Researcher: The target is small ribosomal subunit protein bS16 from Pseudothermotoga lettingae: MVRIRLTRMGKRHMPFYRIVVVDSRKRRDGAYIESLGYYNPLRKPAEIKVNVERAVEWILKGAQPSETAANILSKAGVLAKVHEMKYGKREKSDEGVS

The starting antibody Fv, numbered sequentially along its heavy (H:) and light (L:) chains, is: VH: QVQLQESGPGLVKPSETLSLTCTVSGFSSSVSEDHWVRQAPGKGLEWLGVIISAEAIDYNTPFTSRLTISVDTSKNQFSLKLSSVTAADTAVYYCARLGGTPEYHWGQGTLVTVSS VL: EIVLTQSPDFQSVTPKEKVTITCRASQSVRGYLHWYQQKPDQSPKLLIKHASELLSGIPSRFSGSGSGTDFTLTINSLEAEDAATYYCQQEKDLPLTFGQGTKLEIK

Modeller: Every structure and binding change here comes from a model's prediction of the interface, not from measurement.

Researcher: Could H:V31->F/L:G31->T cost the binder some of its grip?

Modeller: Yes, the predicted grip loosens sharply. H:V31 rests against target residues G37, Y38, K49, V50 and N51, and L:G31 shares a backbone hydrogen bond with target D29. With both enlarged, the model cannot place the binder reliably, perhaps because of crowding at either site. The starting design remains the baseline.

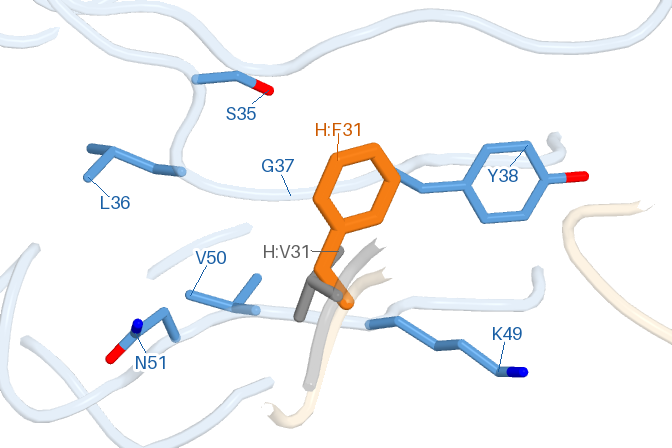
H:V31->F near target G37, Y38, K49, V50 and N51, with the old side chain gray, the new one orange and target residues blue. Dashes in these pictures mark polar contacts in a single prediction; some don't hold up in repeat predictions, and the text doesn't count them.

Researcher: Is the interaction likely to be reinforced by H:E33->Y?

Modeller: No, it is likely undermined. H:E33, in CDR-H1, forms a salt bridge with target R18. Tyrosine cannot supply that negative charge, which may contribute, but the variant's placement is too uncertain to tell.

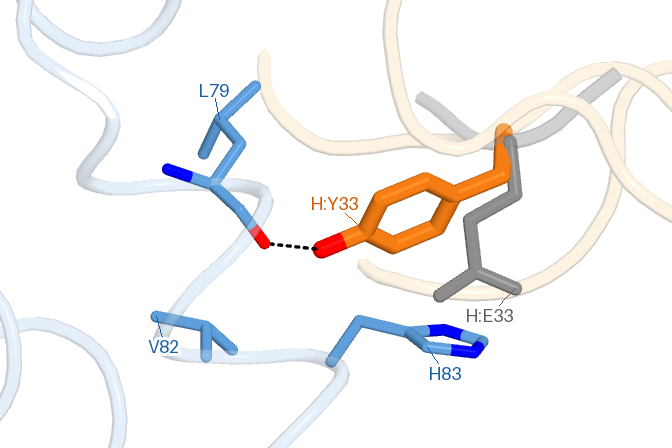
H:E33->Y near target L79, V82 and H83, with the old binder laid onto the new pose.

Researcher: What does H:V31->E/H:G100->L do to the strength of the complex?

Modeller: It is predicted to weaken it greatly, leaving no dependable pose. A charge replaces the valine in its snug patch, while leucine adds bulk where the CDR-H3 glycine only grazes target Y32 and S35. Either swap could be responsible.

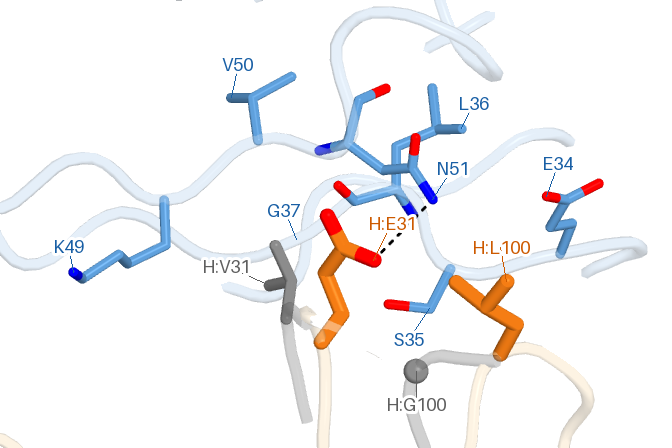
H:V31->E/H:G100->L with target E34 to G37 and K49 to N51.

Researcher: Could H:I52->L/L:Y32->F loosen the binder's hold?

Modeller: No, the modelled hold stays about as before, and the baseline stands. H:L52 keeps contact with target Y38, adds a backbone hydrogen bond to it and trades M9 for F16. L:F32 still meets target Y32, exchanging A31 for G30. The pose shifts, apparently accommodating these similar side chains.

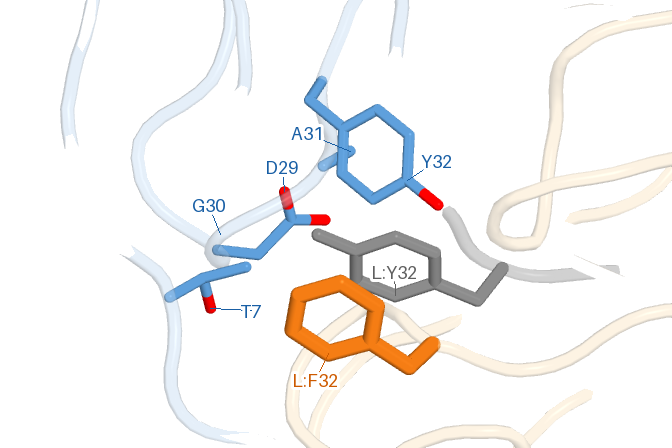
L:Y32->F beside target T7 and D29 to Y32.

Researcher: Is H:E33->W/L:H50->V likely to reinforce the interaction?

Modeller: No, it is likely left as is, so neither swap is kept. H:W33 gives up the salt bridge to target R18 but lies against M9, F16 and Y38. L:V50 retains target A31 while losing the histidine's contact and hydrogen bond with target Y32. The tryptophan's broad hydrophobic contact may offset those losses.

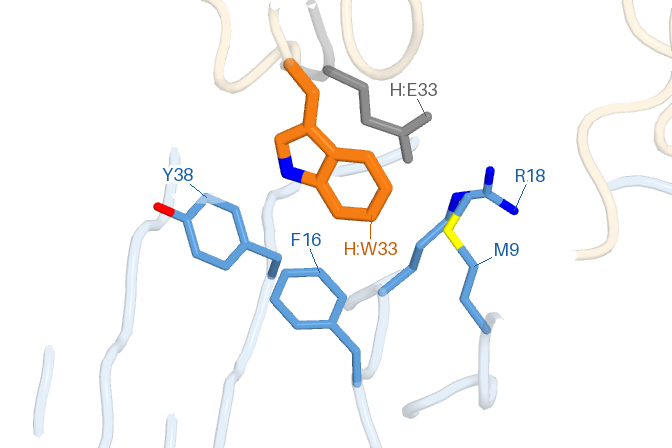
H:E33->W among target M9, F16, R18 and Y38.

Researcher: How does H:G100->K/L:H50->I affect the strength of the complex?

Modeller: Nothing notable is predicted, and the baseline stays. H:K100 reaches target E34 and makes a backbone hydrogen bond with S35, but sits near the similarly charged R54. L:I50 touches target R27 and A31, giving up the hydrogen bond to target Y32. Gains and costs seem to cancel.

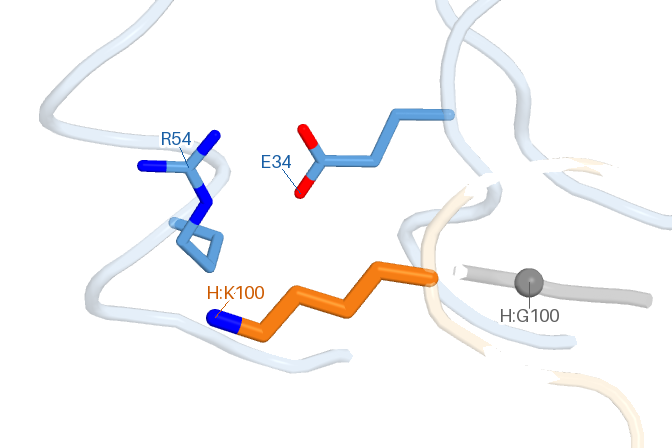
H:G100->K near target E34 and R54, with the old binder laid onto the new pose.

Researcher: Could H:S29->T/H:E33->F cost the binder some grip?

Modeller: Yes, a great deal in the prediction, with no trustworthy pose. H:S29 only brushes target N51, whereas H:E33 pairs with R18. The lost charge is a suspect, though this trial doesn't separate the swaps, and the tryptophan variant manages without it.

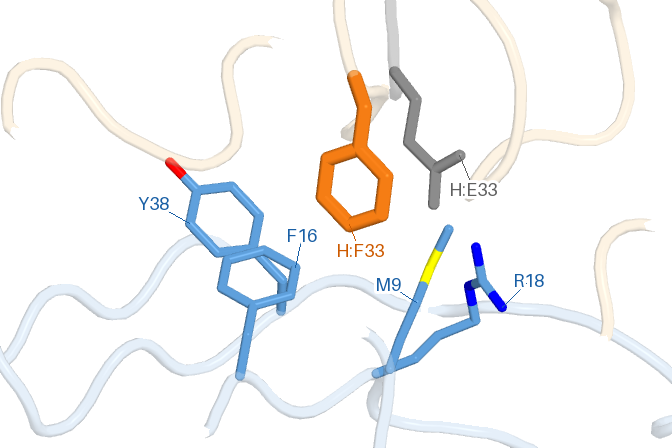
H:E33->F with target M9, F16, R18 and Y38.

Researcher: Is the interaction likely to be reinforced by L:E91->D/L:D93->N?

Modeller: Yes, it is likely reinforced, and this CDR-L3 pair enters the baseline. L:E91 has a salt bridge to target R18, while the shorter L:D91 hydrogen-bonds to that arginine through its backbone. Neither residue at L:93 makes a steady contact here, so the contacts don't readily explain the gain.

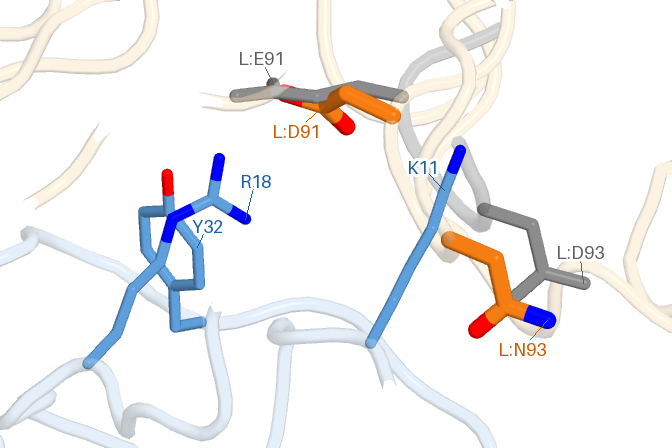
L:E91->D/L:D93->N near target K11, R18 and Y32.

Researcher: What does H:E33->Y/L:R30->N do to the complex?

Modeller: It weakens it severely in the model, and no reliable pose emerges. In this baseline, H:E33 pairs with target R18 and both touches and hydrogen-bonds to Y38. L:R30 lies against target D29 and bonds to the backbone of R28 and G30, which a shorter asparagine may struggle to reach.

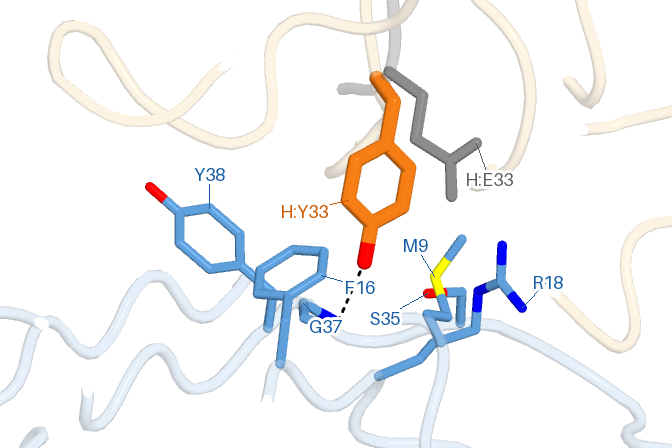
H:E33->Y beside target M9, F16, R18 and Y38.

Researcher: Could H:E33->Y/H:S53->E loosen the grip?

Modeller: Yes, the expected grip is far looser, and the binder's position becomes uncertain. Besides removing the H:E33 salt bridge, this replaces a serine that hydrogen-bonds to target E47 and touches K49. A glutamate there might repel E47.

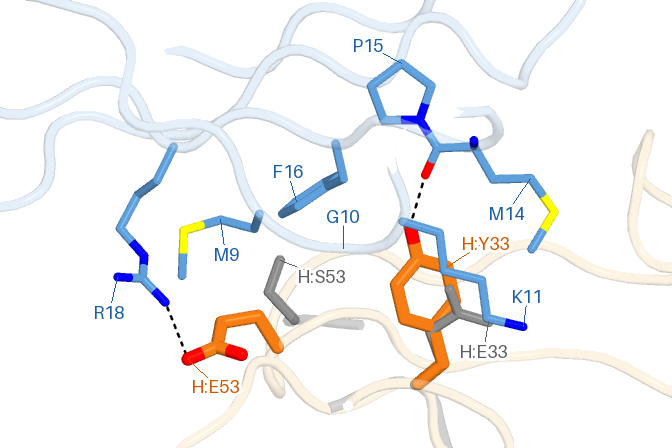
H:E33->Y/H:S53->E near target M9, K11, M14, F16 and R18, with the old binder laid onto the new pose.

Researcher: Is H:S30->V likely to reinforce the interaction?

Modeller: No, it likely undermines it. The serine hardly meets target V50, while valine settles against N51. Other contacts appear, but L:H50 loses its hydrogen bond to the backbone of target Y32. That loss may matter, though the contacts give no clear cause.

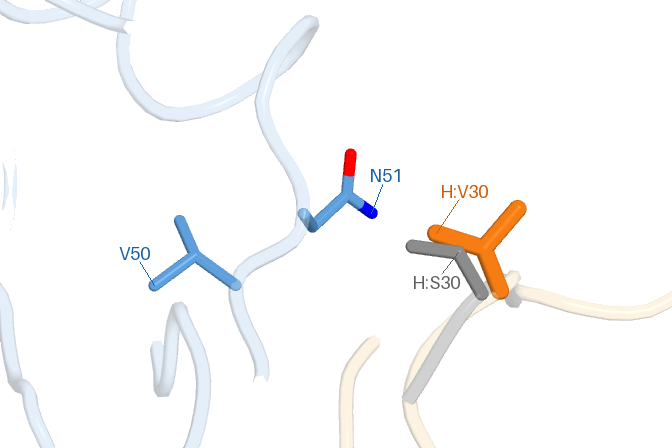
H:S30->V next to target V50 and N51.

Researcher: What does H:V31->Y/L:H50->I do to the strength of the complex?

Modeller: It is predicted to weaken it. H:Y31 keeps target Y38 and K49 and adds L36 and G37, but leaves V50, and H:E33 loses its hold on Y38. L:I50 retains only target A31, losing Y32. Since that isoleucine also appears in a neutral trial, the bulky ring is the likelier, though unproven, cause.

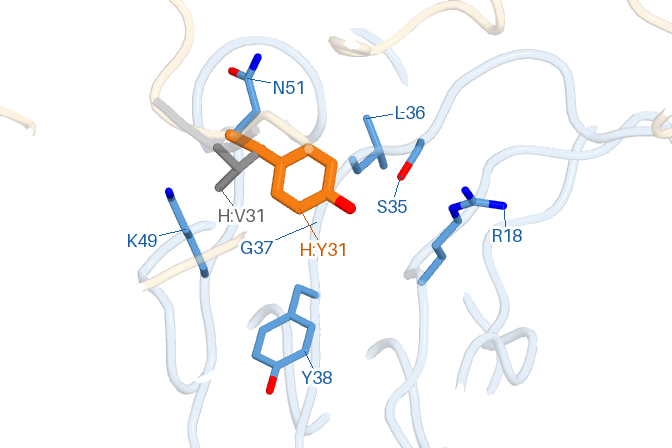
H:V31->Y among target L36, G37, Y38 and K49.

Researcher: Could H:V31->Q cost the binder some of its hold?

Modeller: Yes, the computed hold drops steeply. Valine nestles against target Y38, K49 and V50, whereas glutamine yields no convincing pose. As a lone swap, it suggests that a longer, polar side chain suits this patch poorly.

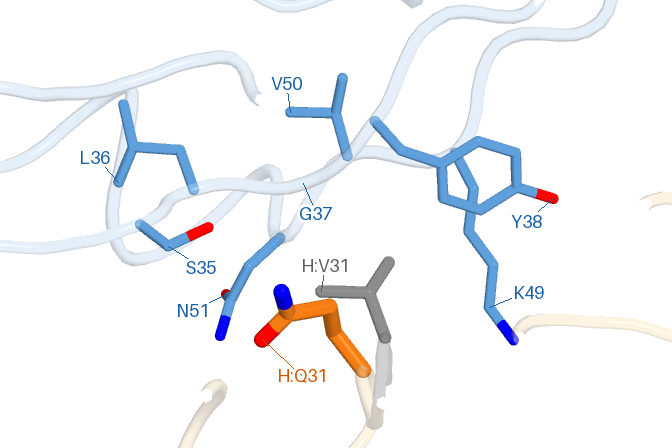
H:V31->Q with target S35 to Y38 and K49 to N51.

Researcher: Is the interaction likely to be reinforced by L:S52->D/L:K92->S?

Modeller: Yes, likely by a large margin, and both swaps join the baseline. L:52 has no steady contact before or after, and L:S92 only skims target R8 and M9, where the lysine has no lasting partner. L:R30 moves its hydrogen bonding from the backbone of target R28 and G30 to that of R8, while L:Y32 gains bonds to target T7 and G30. Both swaps also make the binder more negative, which plausibly suits this arginine-rich surface.

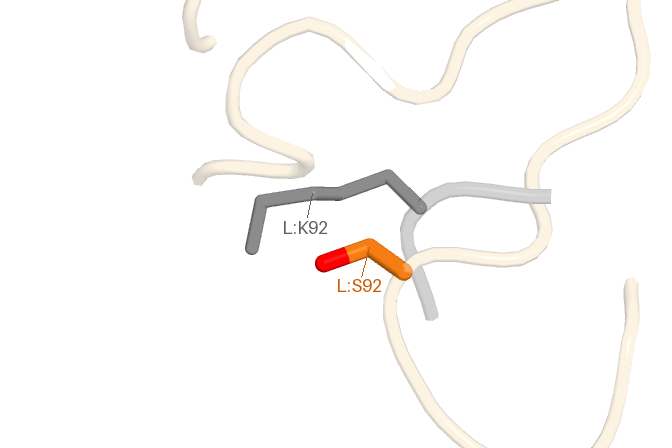
L:K92->S, with no target residue close enough to draw.

Researcher: How does H:E55->Q change the strength of the complex?

Modeller: Not notably, by prediction, so the glutamate stays. Both side chains lean on target R43. Glutamine removes a negative charge near target E47, but that relief and some rearranged neighbouring contacts bring no apparent net benefit.

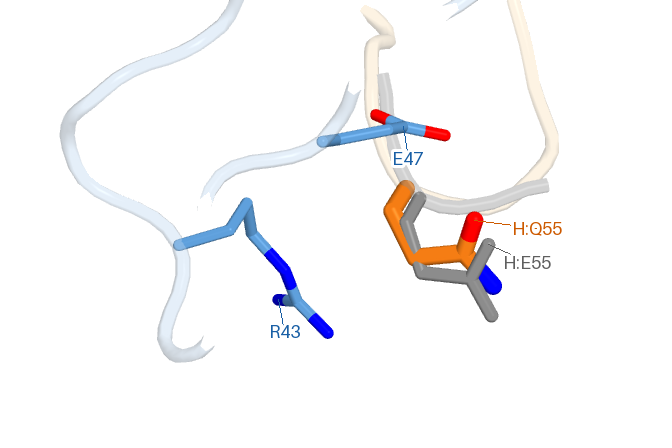
H:E55->Q near target R43 and E47.

Researcher: Could L:L94->Y cost the binder some grip?

Modeller: Yes, the predicted grip loosens slightly. Leucine contacts target M9 and K11 and shares a backbone hydrogen bond with M9. Tyrosine still touches M9 but loses the bond and K11, perhaps because its ring fits less neatly.

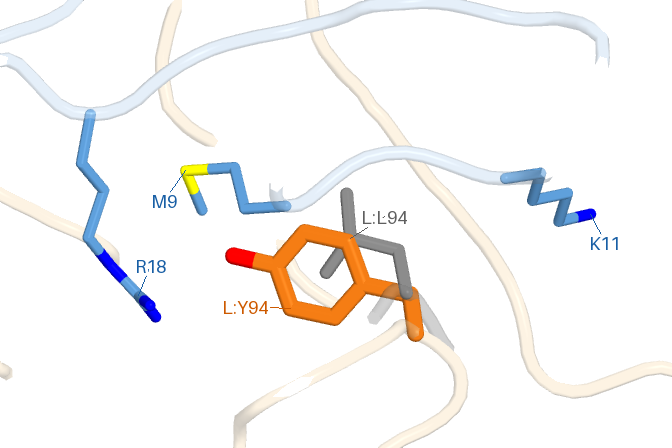
L:L94->Y beside target M9, K11 and R18.

Researcher: Is H:I57->T likely to reinforce the interaction?

Modeller: Yes, it likely does, and the swap is carried forward. Neither side chain at this CDR-H2 position steadily contacts the target, so the effect is presumably indirect. H:G100 gains a backbone hydrogen bond with target S35 and H:P102 meets target Y32, although L:H50 loses its bond to that tyrosine's backbone.

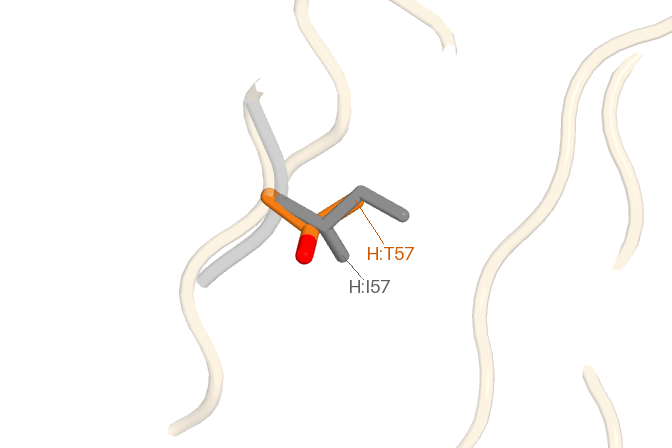
H:I57->T, with no target residue near enough to show.

Researcher: Which design comes out best overall?

Modeller: The one carrying H:I57->T/L:S52->D/L:E91->D/L:K92->S/L:D93->N, which is predicted to bind far better than the start. Its confidently modelled interface includes contacts not seen when those swaps first enter: L:D52 forms a salt bridge with target R27, L:D91 forms one with R18, and L:N93 hydrogen-bonds to the backbone of G10.

Its sequence is: VH: QVQLQESGPGLVKPSETLSLTCTVSGFSSSVSEDHWVRQAPGKGLEWLGVIISAEATDYNTPFTSRLTISVDTSKNQFSLKLSSVTAADTAVYYCARLGGTPEYHWGQGTLVTVSS VL: EIVLTQSPDFQSVTPKEKVTITCRASQSVRGYLHWYQQKPDQSPKLLIKHADELLSGIPSRFSGSGSGTDFTLTINSLEAEDAATYYCQQDSNLPLTFGQGTKLEIK

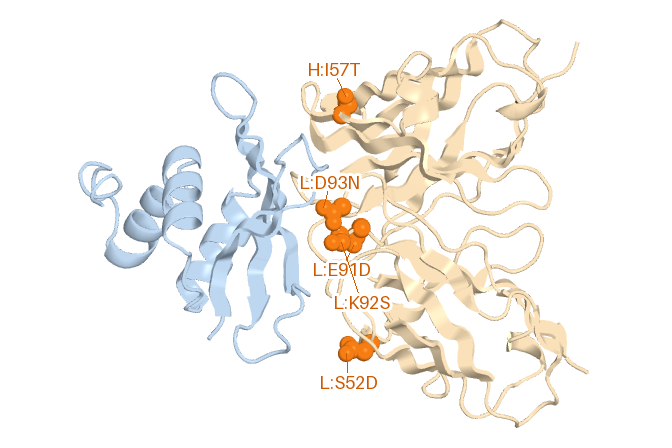
The whole final complex, with the target pale blue, the binder pale orange and side chains that differ from the start as orange spheres.

Researcher: So what does this target want from a binder?

Modeller: The predictions favor acidic side chains facing its basic ones: H:E33 and L:D91 at target R18, L:D52 at R27, and H:D58 at K11. They also favor aliphatic contacts, with compact H:V31 against target G37 and K49 to N51, H:I52 against F16 and Y38, and L:L94 against M9 and K11. The rings of L:Y32 and L:H50 cover target G30 to Y32. Hydrogen bonds link H:S53 to target E47, L:R30 to T7 and R8, and the backbones of L:G31 and H:G100 to D29 and S35. Small, neutral polar residues are favored at H:57, L:92 and L:93, though only the first is tested alone.

The predictions argue against larger or polar residues at H:31, valine at H:30 and, mildly, tyrosine at L:94. At H:33, every variant with tyrosine or phenylalanine fares worse and the one with tryptophan only breaks even, so glutamate remains the favored choice.